The target is vertebrate Protein C10.

Target sequence: MSSLQRTAPASQAVSLPLEQVKEALGEVLNALQSPTGSARLEEARENSGNDLGKVLQLLLPAAVQIQQEVLQNYGFSADGEGVLRFARLVKSYESQDPEIAAMSSKLKSFFLPPLPLPPHAGLSAPSS

Starting binder: NLLPSAELATARAMLFELQEIYDELLDRFEELKKAGATAGAKIVEKYIEQLEKFMVEFIKENQ

The predicted pose of the binder on its target:
């Protein structure tokens, strides 16, 4: 028999293997980093200053739309529900795969200003 | 009574992302407080306040 598996090109409800989630997440990041996507994010961030609410008001709808368009190629519904299901699936893999965690963090960075980092370990262990 | 529509489905996806961002801000705030990085913690606290205000308005507009 063939190695047939449920493919998801026509179905809205999908459970993707980890490697396909990684591929889809990469395509989402590519779209957000495209000339159009990155320009929209950069412009909104500049127009909002450091006001996170204004950034999100301007960027979040556009980012969801971009994700919808990419995720259709992976069998998710062509609406916000497909984006929601994908986001939950990514969340489920974040603790298992450091690469997915890094990609998810990069996705969030499009909505966040640079955050202060904690001092590493909080230790200033003296050198000898 | 909330019927599936393009706007409702989009709002649900946005709310999920807002919650993820909120959790990340809270985690960073806690890390900075534990490390005694008071200036950094205040910066993150300001973002948390902005996000909370936005989420309240967002939920009101999408009920």

Every structure and every change in binding described here comes from computation, with nothing measured.

What happens in the first trial, which swaps F to W at position 16 of the binder's first helix?

Predicted affinity is essentially unchanged, so the starting design remains the incumbent, the best so far. F16 lies against target L84, A87, R88 and K91. The larger indole keeps these neighbors except K91, and binder A13 and E20 lose some packing, so the extra bulk seems to buy nothing.

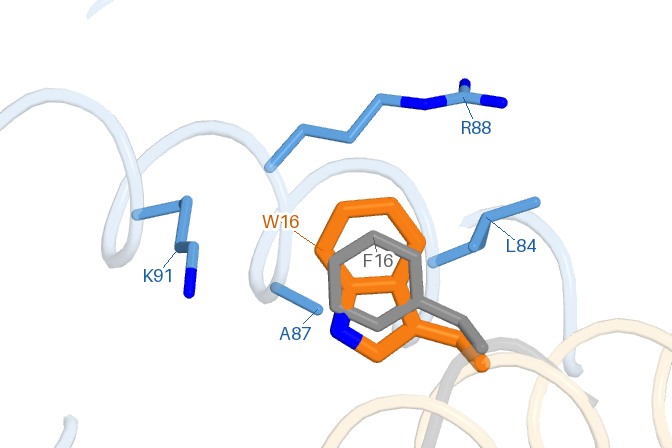
F to W at position 16 beside target L84, A87, R88 and K91, with the old side chain gray, the new one orange and target residues blue. Here and below, any dashes link polar atoms that lie close in one sampled model; only those that persist from model to model count as bonds in the text.

What about swapping R to M at position 12, F to L at 16, E to Y at 31 and L to S at 32?

This set is strongly disfavored by the calculation and is dropped. In the incumbent, R12 and F16 share target L84, L32 covers target P116 and P118, and E31 only grazes P118. The variant cannot be placed reliably on the target. Shrinking hydrophobic side chains at both ends of the interface may be responsible, but no swap can be singled out.

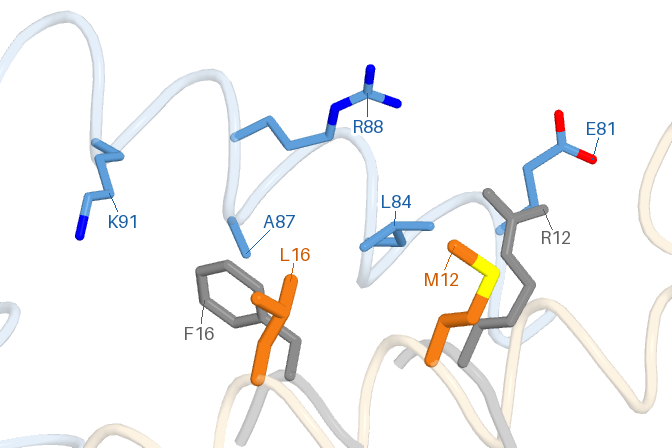
F to L at position 16 and R to M at 12, near target E81, L84, A87, R88 and K91.

Does I to M at position 43, in the second helix, make a difference?

The calculation has no real preference, and I43 stays. Both the branched isoleucine and the flexible methionine rest on target P116, whose ring seems content with either nonpolar partner.

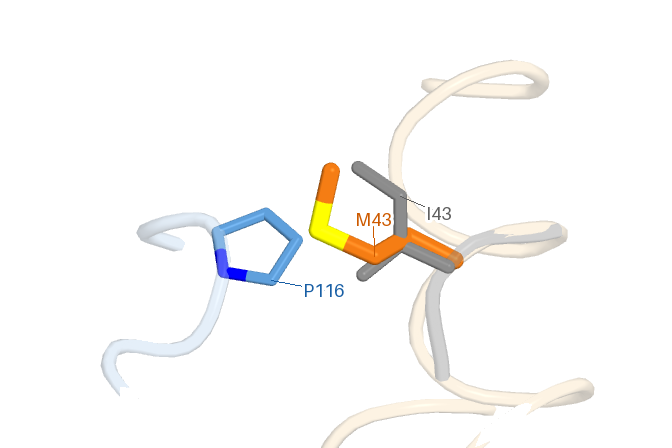
I to M at position 43, with target P116.

How does the binder respond to L to V at position 51?

It is predicted to bind more tightly and becomes the incumbent. L51 only brushes target L52 and L56, whereas V51 settles against L52, and binder I21 now reaches L56. The shorter side chain may let both helices fit more closely around these leucines.

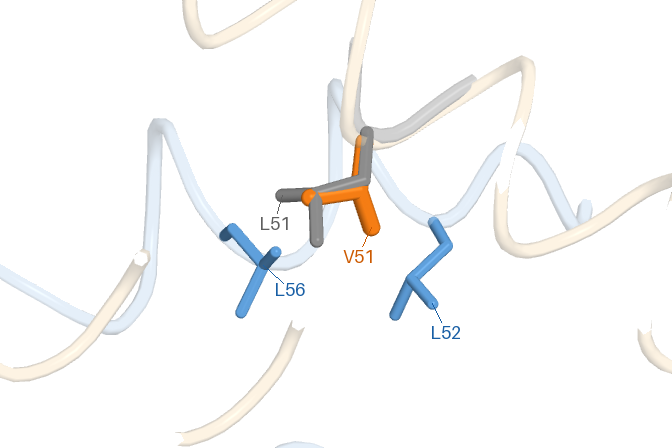
L to V at position 51, with target L52 and L56.

What comes of E to Y at position 17?

This swap is expected to enhance affinity and joins V51 in the incumbent. E17, in the first helix, makes only glancing contact with target L60 and A87. Y17 lies against target Q67, A87 and L107 and hydrogen-bonds to Q67. Binder A13, L32 and Q50 each give up some contact, but filling a largely nonpolar site with a ring instead of a charge probably outweighs that.

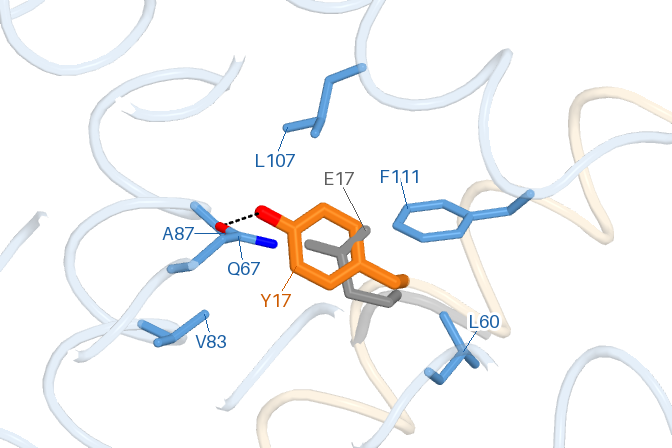
E to Y at position 17, among target L60, Q67, V83, A87, L107 and F111.

How does a trial fare with E to V at position 24, L to F at 25, L to M at 32 and Q to N at 50?

The combination is computed to be unfavorable and is set aside. V24 keeps target L112 but cannot form the salt bridge to K108. F25 adds target P113, while M32 loses P118. The shorter N50 touches target L52 but loses the hydrogen bond to its backbone and the contact with D51. Binder I21 and V51 also lose their leucine contacts, though R28 and Y47 make new ones along the target's proline-rich loop. Any of the losses could contribute.

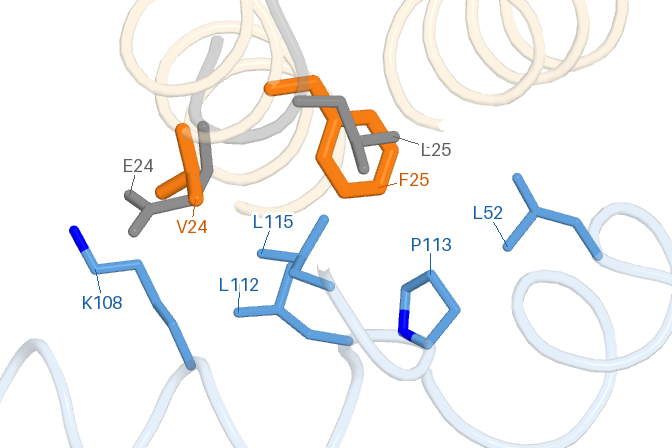
L to F at position 25 and E to V at 24, near target L52, K108, L112, P113 and L115.

And with A to R at position 6, T to M at 10, Y to F at 17 and K to R at 53?

The result is superior by the score, and all four swaps enter the incumbent. R6 hydrogen-bonds to the backbone of target A78, where alanine had no stable contact. M10 extends threonine's contact with target V64 to P61. Lacking the hydroxyl, F17 leaves target Q67 and L107 and sits among V64, V83 and A87. Neither residue at 53 engages the target steadily. Broader nonpolar coverage around V64 may help, but the credit belongs to the group.

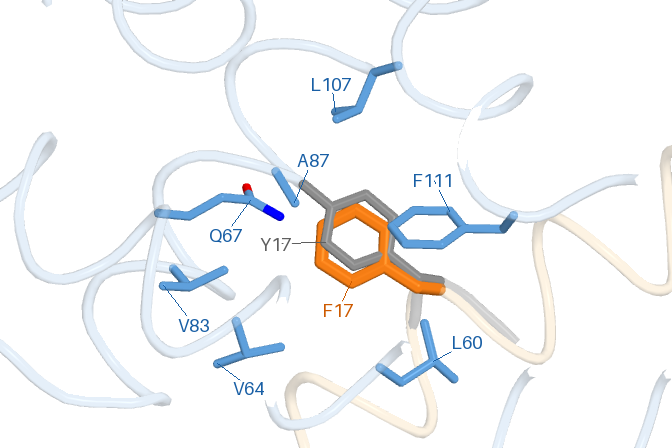
Y to F at position 17, among target L60, V64, Q67, V83, A87, L107 and F111.

What follows from E to I at position 24?

Expected affinity holds level, and E24 is retained. Isoleucine trades the salt bridge to target K108 for nonpolar contact with that lysine and still touches L112. Elsewhere, binder F17 gains target F111 and R6 loses its hydrogen bond. The charge pair appears replaceable.

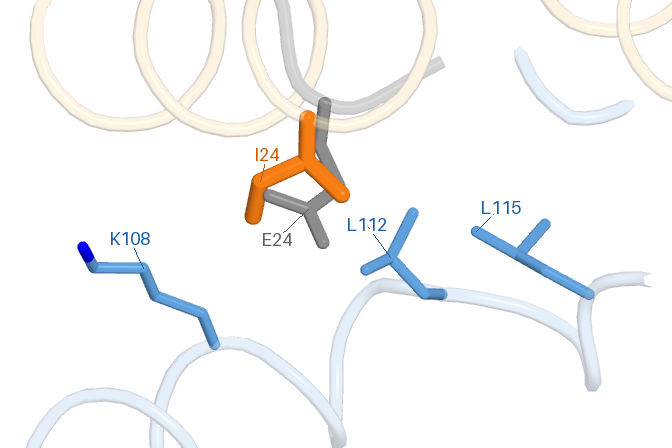
E to I at position 24, with target K108, L112 and L115.

What is the effect of Y to K at position 47?

The two designs are about equal by the score, so the incumbent stands. Y47, in the second helix, spans target L52, P113 and L115, while lysine keeps only L52. The ring's wider reach may contribute less than its appearance suggests.

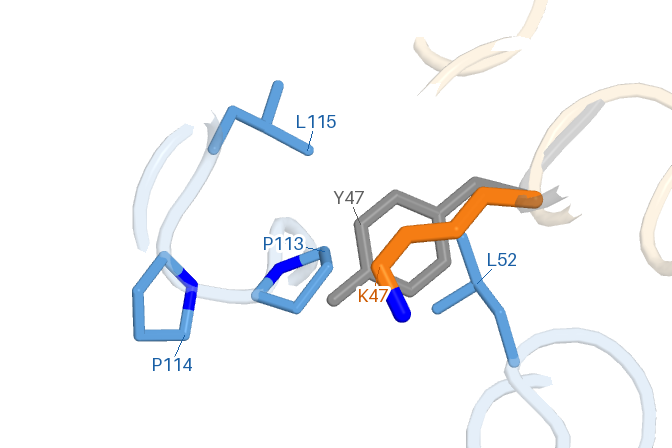
Y to K at position 47, with target L52, P113, P114 and L115.

How does L to V at position 18 turn out?

No real change in binding is predicted, and L18 stays. Leucine touches target L56 and L60, but the shorter valine reaches only L56. Binder F17 picks up L60 while leaving A87, and V51 picks up L56, so neighbors may compensate.

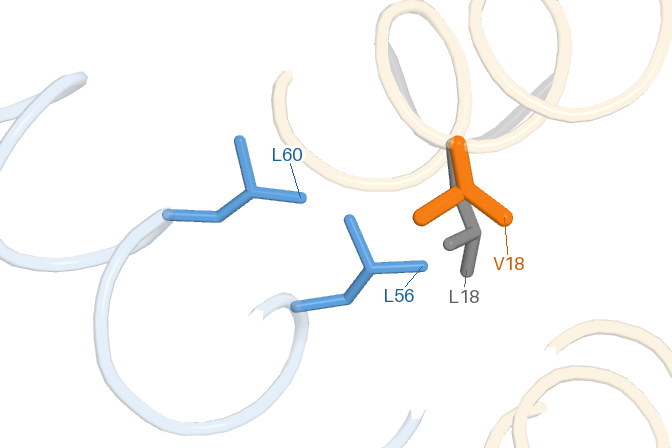
L to V at position 18, with target L56 and L60.

Does E to T at position 31 alter anything?

The swap is computed to be neutral and is not adopted. Both side chains meet target P118 near the end of the binder's first helix. Proline offers no charge to pair with, which may explain why the carboxylate is dispensable.

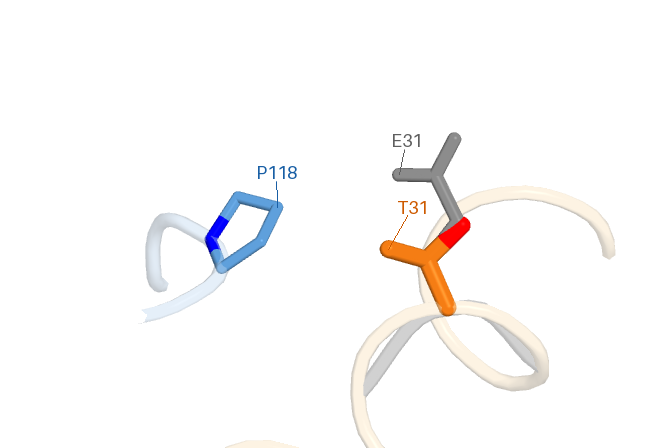
E to T at position 31, with target P118.

What about Y to D at position 47?

This variant is predicted to bind about as tightly as the incumbent, which remains in place. Like lysine, aspartate retains only target L52. Binder E24 loses its salt bridge and L25 loses target L115, while R28 gains L112 and a hydrogen bond to the P113 backbone. Position 47 seems to tolerate either charge.

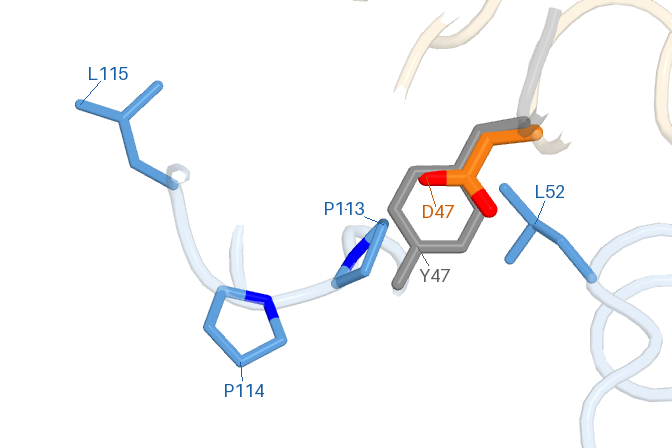
Y to D at position 47, with target L52, P113, P114 and L115.

How does R to K at position 28 compare?

It is neither favored nor disfavored by the calculation, and R28 stays. Lysine preserves both the contact with target L115 and the hydrogen bond to the P116 backbone, although binder A35 slips off P119. Either long donor side chain apparently serves.

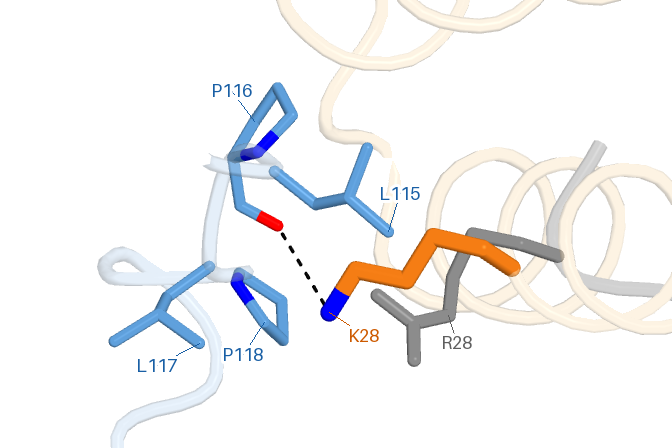
R to K at position 28, with target L115, P116, L117 and P118.

What results from M to R at position 14, F to L at 17, Y to F at 47 and F to Y at 54?

Together these swaps are expected to reduce affinity, and none is kept. L17 touches target L60 in place of V64, V83 and A87. R14 still meets target L60 and P61 but brings a charge to that nonpolar surface. F47 and Y54 keep their predecessors' partners, while binder R6 loses its hydrogen bond and M10 loses P61. The swaps at 14 and 17 are plausible causes, though neither is tested alone.

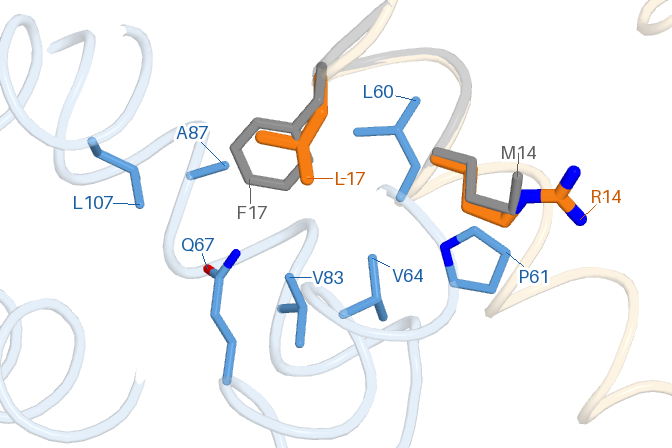
F to L at position 17 and M to R at 14, near target L60, P61, V64, Q67, V83, A87 and L107.

What does L to I at position 25 do?

Predicted binding is much the same, so L25 remains. Branching closer to the backbone, isoleucine holds target L112 but no longer reaches L115. That contact seems to matter little by itself.

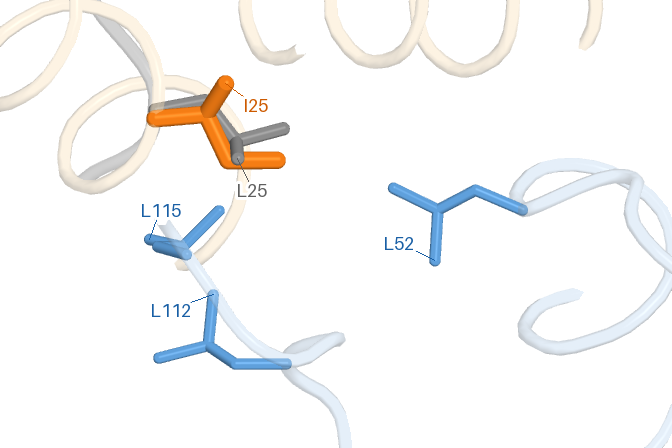
L to I at position 25, with target L52, L112 and L115.

Does the calculation distinguish R to H at position 12 from the incumbent?

The swap is computed to be roughly neutral and is left behind. Both side chains only skim target L84, so there is probably little to gain or lose at this edge.

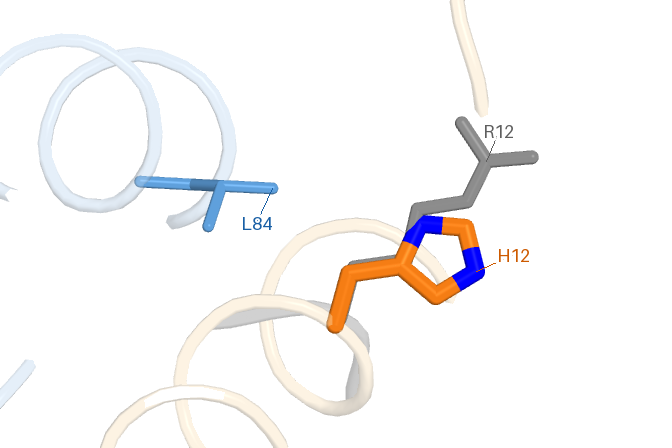
R to H at position 12, with target L84.

What happens with Q to H at position 50?

The binder is predicted to bind far more weakly, and Q50 is retained. Glutamine lies against target D51 and L52 and hydrogen-bonds to the L52 backbone. Histidine keeps only the packing with L52, and binder V51 loses that leucine. New contacts from binder F16, F17 and R28 evidently do not compensate. Asparagine also lost this bond in its combined trial, suggesting that glutamine's length and flexible amide suit the site.

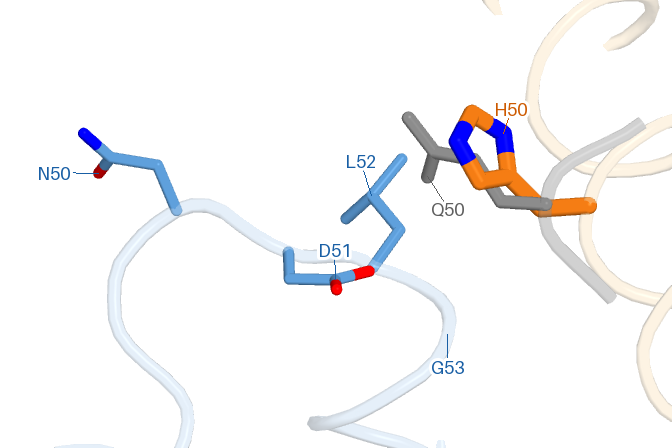
Q to H at position 50, with target N50, D51, L52 and G53.

How does A to F at position 35 fare?

Affinity is expected to stay about the same, and A35 is kept. Both residues touch target P119. The ring finds no additional partner, and binder F17 loses target A87.

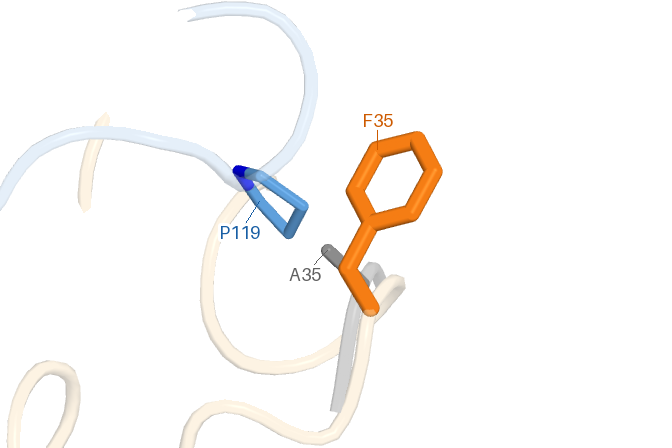
A to F at position 35, with target P119.

The best design overall carries R6, M10, F17, V51 and R53. It is far superior to the starting binder by the score, with a confidently modelled interface.

Final binder: NLLPSRELAMARAMLFFLQEIYDELLDRFEELKKAGATAGAKIVEKYIEQVERFMVEFIKENQ

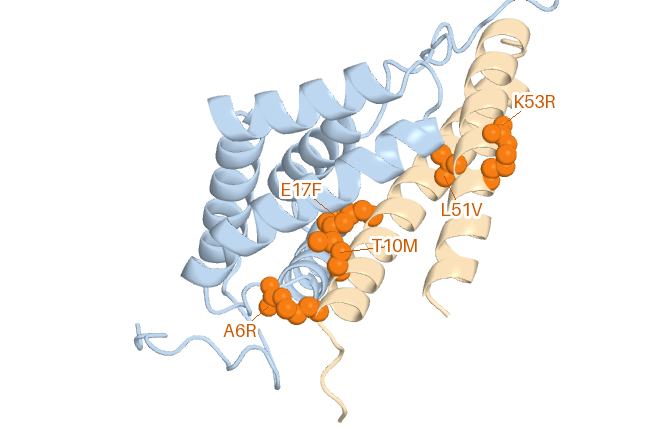
The final complex, with the target pale blue, the binder pale orange and side chains that differ from the start as orange spheres.

What does this target want from a binder?

The predictions favor a nonpolar face along the first helix, with binder M10, M14, F16, L18, I21 and L25 covering the target's helices and the adjoining loop. An aromatic ring at 17 is preferred to glutamate, and the best design seats phenylalanine among target V64, V83 and A87. On the second helix, the predictions favor glutamine at 50 for the target's L52 backbone and compact valine at 51 for its side chain, with F54 nearby against target G53, L56 and Q57. Arginine or lysine at 28 supplies a hydrogen bond to the target's proline-rich loop. R6, M10 and R53 are supported only as part of a group.

Binder positions 12, 24, 31, 35, 43 and 47 tolerate the single swaps tried, and extra bulk at 16 or 35 brings no predicted gain. The clearest thing to avoid is histidine at 50. With less certainty, since they come only in combined trials, the predictions also argue against asparagine at 50, arginine at 14 with leucine at 17, and shrinking 16 and 32 together.